Nanobody design against Arabidopsis RKP

The target was the E3 ubiquitin-protein ligase RKP from Arabidopsis thaliana.

Target sequence: KLHGDLDVSVSQREGISVVHHGVGPPIVGLEEFSICGDIRIVKPPLVLESLALFSSARANACIWKGKWMYEVALETSGIQQLGWATLACPFTDQKGVGDADDSYAFDGRRVSKWNKEAEPYGQSWVAGDVIGCCIDLNCDEIYFYRNGVSLGAAFTGIRKLGPGFGYYPAISLSQGERCELNFGAYPF

Starting nanobody, numbered sequentially: QVQLQESGGGLVQAGGSLRLSCTTSGFTFSHYAFSWFRQAPGEEREFVGAISWYGGETDYADSVKGRFTISRDNAKNTFYLQMNSLKTEDTAVYYCAADRGLEYYHSDEYDYWGQGTQVTVSS

Predicted structure:
């Protein structure tokens, strides 16, 4: 599960259970059918390596309310775009998380935040760093941590989407980049 | 889907000036670093100059430094090479190239290339 304050209210409708704050399986992983590019996946733990020039993936759960976090342990320190995207966010061999306006990313190689446009943000990263990717839908903010230290709010006023149409953890990796994802299966 | 199109080449007398443009489509222009390369007949492709994705850092080959200026216009998705004080040795096909990397390269390891535009400098 994504790490966060979850108000679990289950609404049964046509045989579907809907959690008020998010939709997804009890143990969050990748949505492998929607991977763009070519990603080698090792489980457990969940380690990704991009074999294509640029690859993108989403988790198989989203949220539309509350405060949530996942972590990315960097095995390499090149260009990666880590953050949050809607289900409809287009991924192509040239566009990933943060390249469209319904997605938001931090990239510590270029020391920038991405939401359609780049702006300076954060600190440079090195292999071994752990990046916290946080969304706060109570305050409509996205922010990031590096090794437990806040980098400050990256995005404010983000659009709320409502039940079943929330934001997914999402990452993009340049060729040869590797990282380990923790969606809450082990302590942060 | 990704396209880079050079324009502005042609014939010019030594000492003259010429401006090349590289118009791009199919990617988010502001995410990319850009470089110009050139290739004279029978020679290997050589680096001319580059500009970072922020547009504030430029680098030039020694042979053109002080004479050539690179700039970018994110609003027009266009990357420029202003060539002044042209010499006959500047005669070549000029290529624009794009890469998603933070740093530009002096080598020809770029992801995307234009088709090239001929620049001919006569004495």
């Amino acid at each position: 599960k994504l790490h966060g304050d979850l108000d679990v209210s289950v609404s049964q409708r046509e045989g579907i259970s809907v959690v008020h704050h998010g939709v997804g399986p009890p143990i969050v992983g990748l949505e492998e059918f929607s991977i763009c590019g070519d990603i080698r996946i090792v489980k457990p733990p969940l380690v990704l390596e991009s074999l294509a020039l640029f690859s993108s993936a989403r988790a198989n759960a989203c949220i539309w309310k509350g405060k949530w976090m996942y972590e990315v342990a960097l095995e390499t320190s090149g260009i990666q775009q880590l953050g949050w995207a809607t289900l409809a966010c287009p991924f192509t061999d040239q566009k990933g998380v943060g390249d469209a306006d319904d997605s938001y990313a931090f990239d510590g190689r270029r020391v920038s935040k991405w939401n359609k446009e780049a702006e300076p943000y954060g600190q440079s990263w090195v292999a071994g760093d752990v990046i916290g990717c946080c969304i706060d839908l109570n305050c409509d903010e996205i922010y990031f941590y590096r090794n437990g230290v806040s980098l400050g709010a990256a995005f404010t006023g983000i659009r709320k989407l409502g039940p079943g149409f929330g934001y997914y953890p999402a990452i993009s990796l340049s060729q040869g980049e590797r990282c380990e994802l923790n969606f809450g299966a082990y302590p942060f | 889907q990704v396209q880079l199109q050079e324009s502005g080449g042609g014939l010019v007398q030594a000492g003259g000036s010429l401006r090349l443009s590289c118009t791009t489509s199919g990617f988010t222009f502001s995410h990319y670093a850009f470089s110009w390369f050139r290739q004279a007949p029978g020679e290997e492709r050589e680096f001319v100059g580059a500009i970072s994705w922020y547009g504030g850092e430029t680098d030039y080959a020694d042979s053109v430094k002080g004479r050539f200026t690179i700039s970018r216009d994110n609003a027009k998705n266009t990357f420029y090479l202003q060539m002044n004080s042209l010499k006959t040795e500047d005669t070549a096909v000029y290529y624009c190239a794009a890469d998603r990397g933070l740093e530009y390269y002096h080598s020809d390891e770029y992801d995307y290339w234009g088709q090239g535009t001929q620049v001919t400098v006569s004495s």

All structures and effects on binding were predicted computationally, and none was measured by experiment.

Step 1 made the replacements G26L in CDR1 and D111F in CDR3. The starting nanobody had no reliable placement on RKP, so neither old residue had assignable contacts. Predicted binding remained just as poor. The placement was still uncertain, and the starting design was kept.

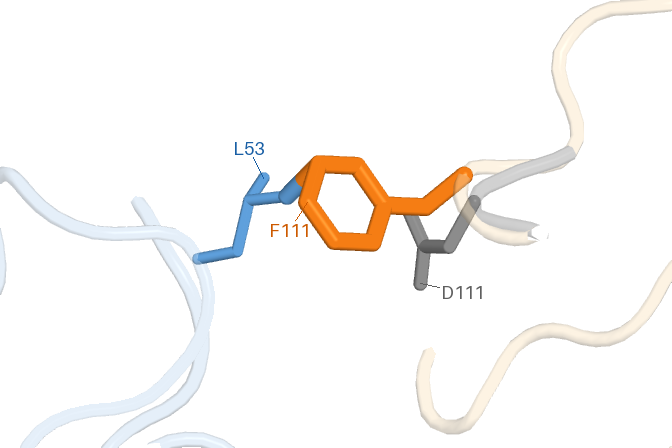
Binder replacement D111F near target L53, with the old side chain gray, the new one orange and the target blue. Here and below, any dashes link polar atoms that lie close in one sampled model; the text counts only contacts that most of the models share.

Step 2 tried W53L and Y54D in CDR2, again with no known contacts for the old residues. The pair was predicted to leave binding equally poor. No dependable pose emerged to interpret, and both replacements were dropped.

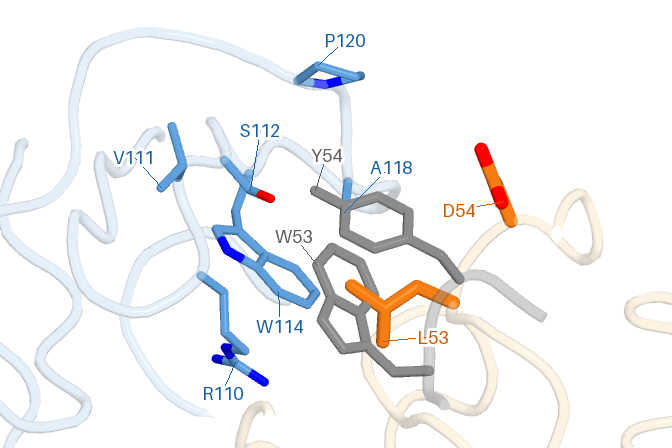
Binder W53L and Y54D with target R110, V111, S112, W114, A118 and P120.

Step 3 combined T28Y in CDR1 with Y54S in CDR2, two positions without established contacts. This was predicted to strengthen binding greatly and became the best design so far. Binder Y28 lay against target Q94, K95 and D99, made a hydrogen bond from its backbone to Q94, and made another to the backbone of target K116. Binder S54 had no lasting contact. Tyrosine's broad ring and polar tip probably suited these target loops, although removing binder Y54 may also have contributed.

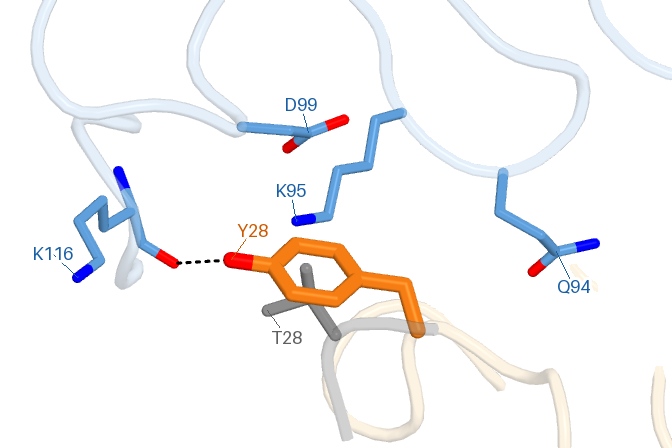
Binder T28Y with target Q94, K95, D99 and K116.

Step 4 introduced S30K in CDR1 and D99E in CDR3. Binder S30 had only grazed target W114 and E117, and the binder's own D99 had no steady partner on RKP. Binding was predicted to weaken slightly, so neither was kept. Binder K30 rested on target W114, hydrogen-bonded to the K116 backbone and formed a salt bridge with E117. Binder E99 stayed unengaged, while binder R100 gained a salt bridge to target D99. These favorable-looking contacts did not explain the result.

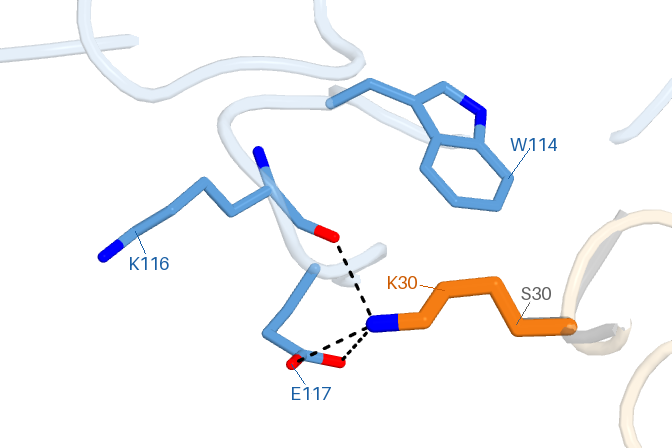
Binder S30K with target W114, K116 and E117.

Step 5 joined S30K with F34M and D59Y. Of the old residues, only S30 reached the target, and only lightly. The set was predicted to weaken binding and was discarded. Binder K30 again bonded to target E117 and the K116 backbone, while M34 and Y59 made no stable contact. However, binder Y28 lost its bond to target K116, and binder Y32 stopped packing against target Q94. The combination may have shifted CDR1.

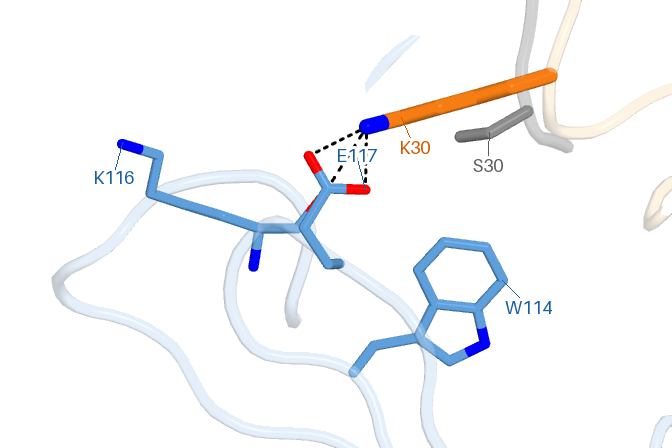
Binder S30K beside target W114, K116 and E117.

Step 6 changed only E103H in CDR3, replacing a glutamate that formed a salt bridge with target R109. The replacement was predicted to strengthen binding and was carried forward. Binder H103 had no persistent contact, but binder R100 gained a salt bridge to target D99 and binder L102 settled against target I79. The benefit was probably indirect: giving up one charge pair may have let neighboring loop residues sit better.

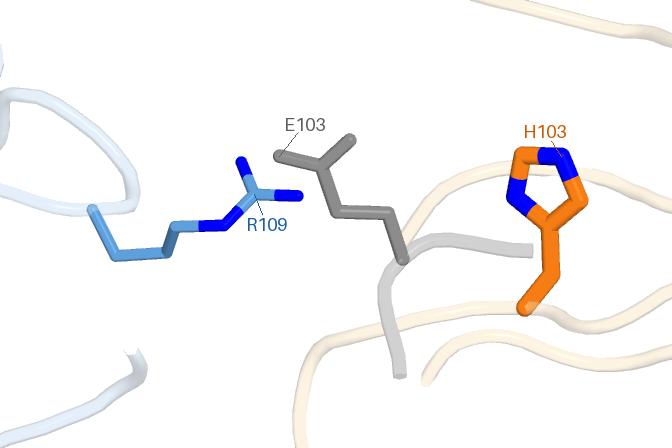
Binder E103H with target R109.

Step 7 applied Y28T, S30K and H103E. Binder Y28 had contacted target Q94, K95, D99 and K116, binder S30 had brushed target W114, and binder H103 had no steady partner. A large weakening of binding was predicted, and the step 6 design stood. Binder T28 held only target Q94. Binder K30 made its step 4 contacts and E103 rejoined target R109, but the R100 and L102 gains of step 6 vanished. The two reversions likely cost more than the lysine could supply.

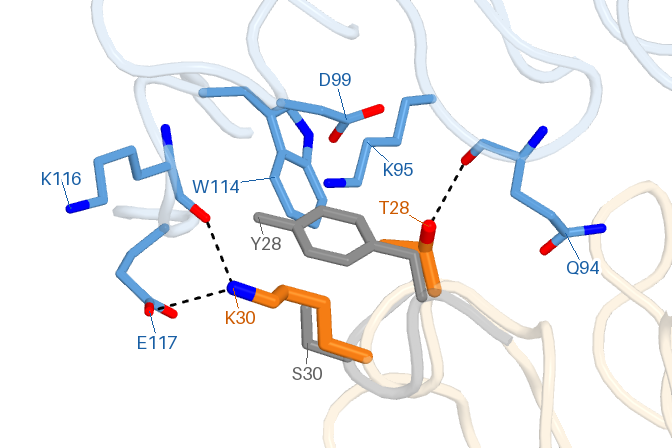
Binder Y28T and S30K with target Q94, K95, D99, W114, K116 and E117.

Step 8 tested Y28D, S35G and H106S. Only Y28 had engaged the target, at Q94, K95, D99 and K116. Together they were predicted to weaken binding sharply, and none was retained. Binder D28 made just a salt bridge to target K95. Binder H31 lost a hydrogen bond to target R110 and binder Y32 let go of target Q94, while binder F27, H31 and W53 found new contacts. This suggested a rearranged CDR1, which any of the three replacements could have caused.

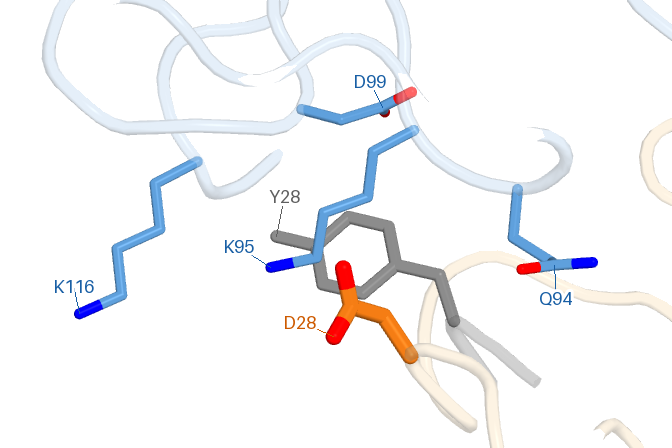
Binder Y28D with target Q94, K95, D99 and K116.

Step 9 paired S30K with H103Y. Binder S30 had been in faint contact with target W114, and H103 had no regular partner. Binding was predicted to strengthen, making this the best design so far. Binder K30 packed against target W114 and bonded to E117 and the K116 backbone, while binder Y28 lost its own bond to that backbone. Binder Y103 made no steady contact. Lysine's long, positively charged side chain plausibly suited a tryptophan beside a glutamate, but similar contacts had appeared in three rejected variants, so S30K could not take the credit alone.

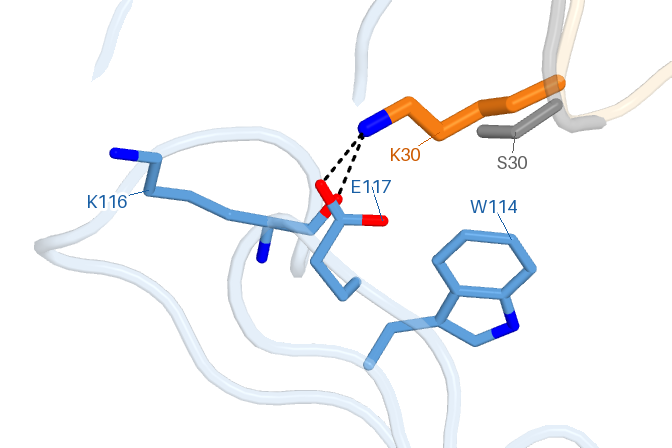
Binder S30K near target W114, K116 and E117.

Step 10 brought in Y28D, S107P and D108S. Binder Y28 had lain against target Q94, K95 and D99, whereas the two CDR3 residues had no lasting contacts. Predicted binding was essentially unchanged, and the step 9 design was kept. Binder D28 held target Q94 and formed a salt bridge with K95, but sat near the negative target D99. Binder K30 lost its salt bridge to target E117 and approached the positive target K95. Attraction and repulsion may have roughly cancelled.

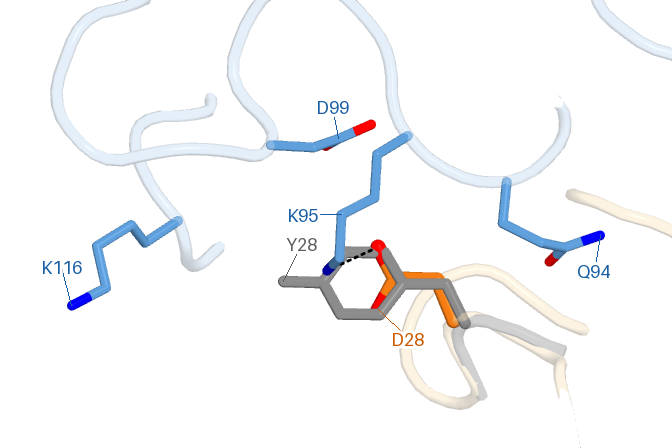
Binder Y28D beside target Q94, K95, D99 and K116.

Step 11 made S107P alone, at a serine with no stable target contact. It was predicted neither to strengthen nor to weaken binding appreciably and was not adopted. The proline found no partner either, suggesting a tolerant position outside the interface.

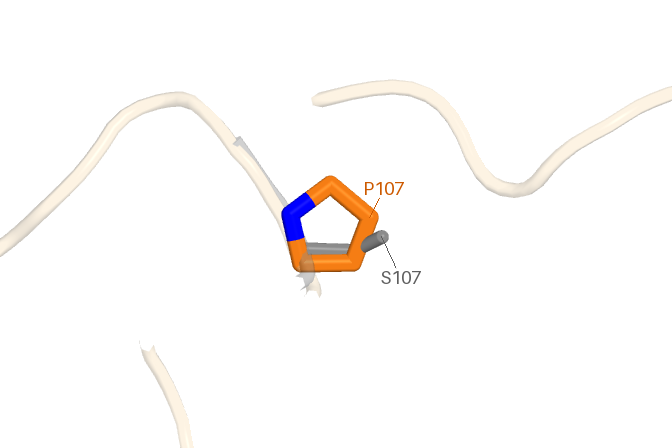
Binder S107P, with no target residue close enough to draw.

Step 12 combined Y28D with Y103K. Binder Y28 had covered target Q94, K95 and D99, and Y103 had no steady contact. The pair was predicted to weaken binding and was set aside. Binder D28 and K30 showed the same charge trade-offs as in step 10. Binder K103 stayed unengaged, but binder R100 lost its hydrogen bond to target Q81 and its salt bridge to target D99. The comparison pointed to Y103K disturbing CDR3, though it was not tested alone.

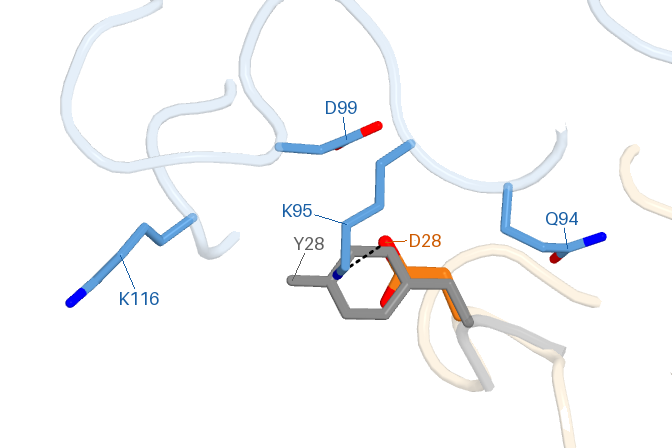
Binder Y28D near target Q94, K95, D99 and K116.

Step 13 made R100F and D111S in CDR3. Binder R100 had packed against target F54 and bonded to target Q81, D99 and the Q94 backbone, despite lying near the positive R110. Binder D111 had skimmed target L53 and Q175. Binding was predicted to weaken greatly, and both were rejected. Binder F100 nestled against target L53, F54, I79 and S174 without any polar bonds, and binder S111 had no steady contact. Binder K30, H31 and Y32 each lost a contact too. Nonpolar packing apparently could not replace arginine's polar network, although D111S may have shared the cost.

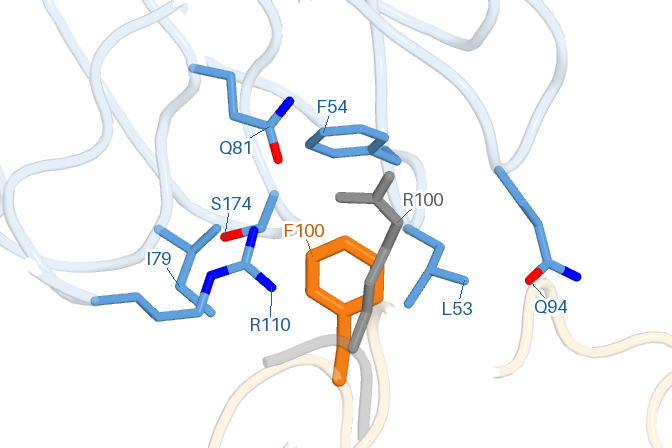
Binder R100F with target L53, F54, I79, Q81, Q94, R110 and S174.

Step 14 paired Y28D with D108S. Binder Y28 had rested on target Q94, K95 and D99, while D108 had no persistent partner. Little change in binding was predicted, and neither was kept. Binder D28 again paired with target K95 close to target D99, and binder K30 lost its bonds to target K116 and E117. The trade again seemed even, suggesting that the large drop in step 8 involved the accompanying replacements or the different parent design.

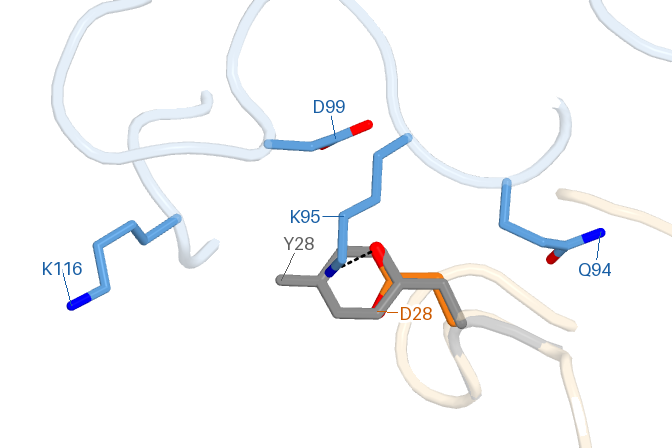
Binder Y28D alongside target Q94, K95, D99 and K116.

The best design overall came from step 9. It differed from the start by T28Y, S30K, Y54S and E103Y, which together were predicted to strengthen binding greatly and gave a confidently modelled interface.

Final sequence: QVQLQESGGGLVQAGGSLRLSCTTSGFYFKHYAFSWFRQAPGEEREFVGAISWSGGETDYADSVKGRFTISRDNAKNTFYLQMNSLKTEDTAVYYCAADRGLYYYHSDEYDYWGQGTQVTVSS

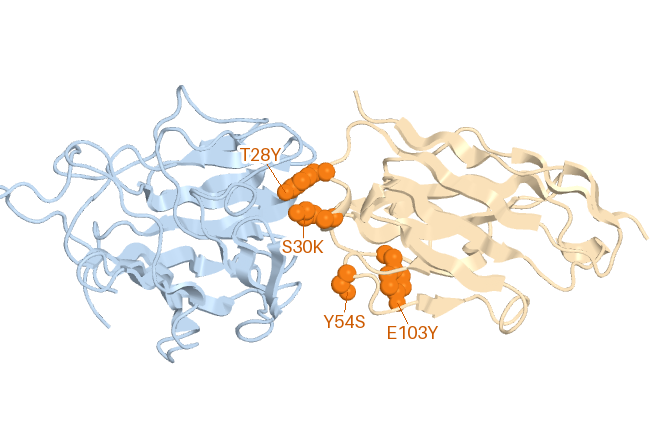
The final complex, with the target pale blue, the binder pale orange and side chains that differ from the start as orange spheres.

The predictions favored an interface carried mainly by CDR1 and CDR3. In CDR1, this meant tyrosine at 28 against target Q94, K95 and D99, and, in combination with binder Y103, lysine at 30 reaching target W114, K116 and E117. Polar rings completed the loop, with binder H31 bonding to target D99 and R110 and binder Y32 to target Q94. In CDR3, arginine at 100 linked target Q81, Q94 and D99. Bulky side chains supplied packing, though none was tested alone: binder W53 on target R110, W114 and A118, binder L102 on target I79 and R109, and binder Y112 on target L53.

At binder position 103, the predictions favored histidine or tyrosine, despite their lack of steady contacts, over variants with glutamate or lysine. They disfavored the combinations with threonine at 28 or phenylalanine at 100, and those that altered binder F34 or S35. Variants with aspartate at 28 at best broke even, so an added salt bridge was not enough to strengthen predicted binding when it came at the expense of neighboring contacts.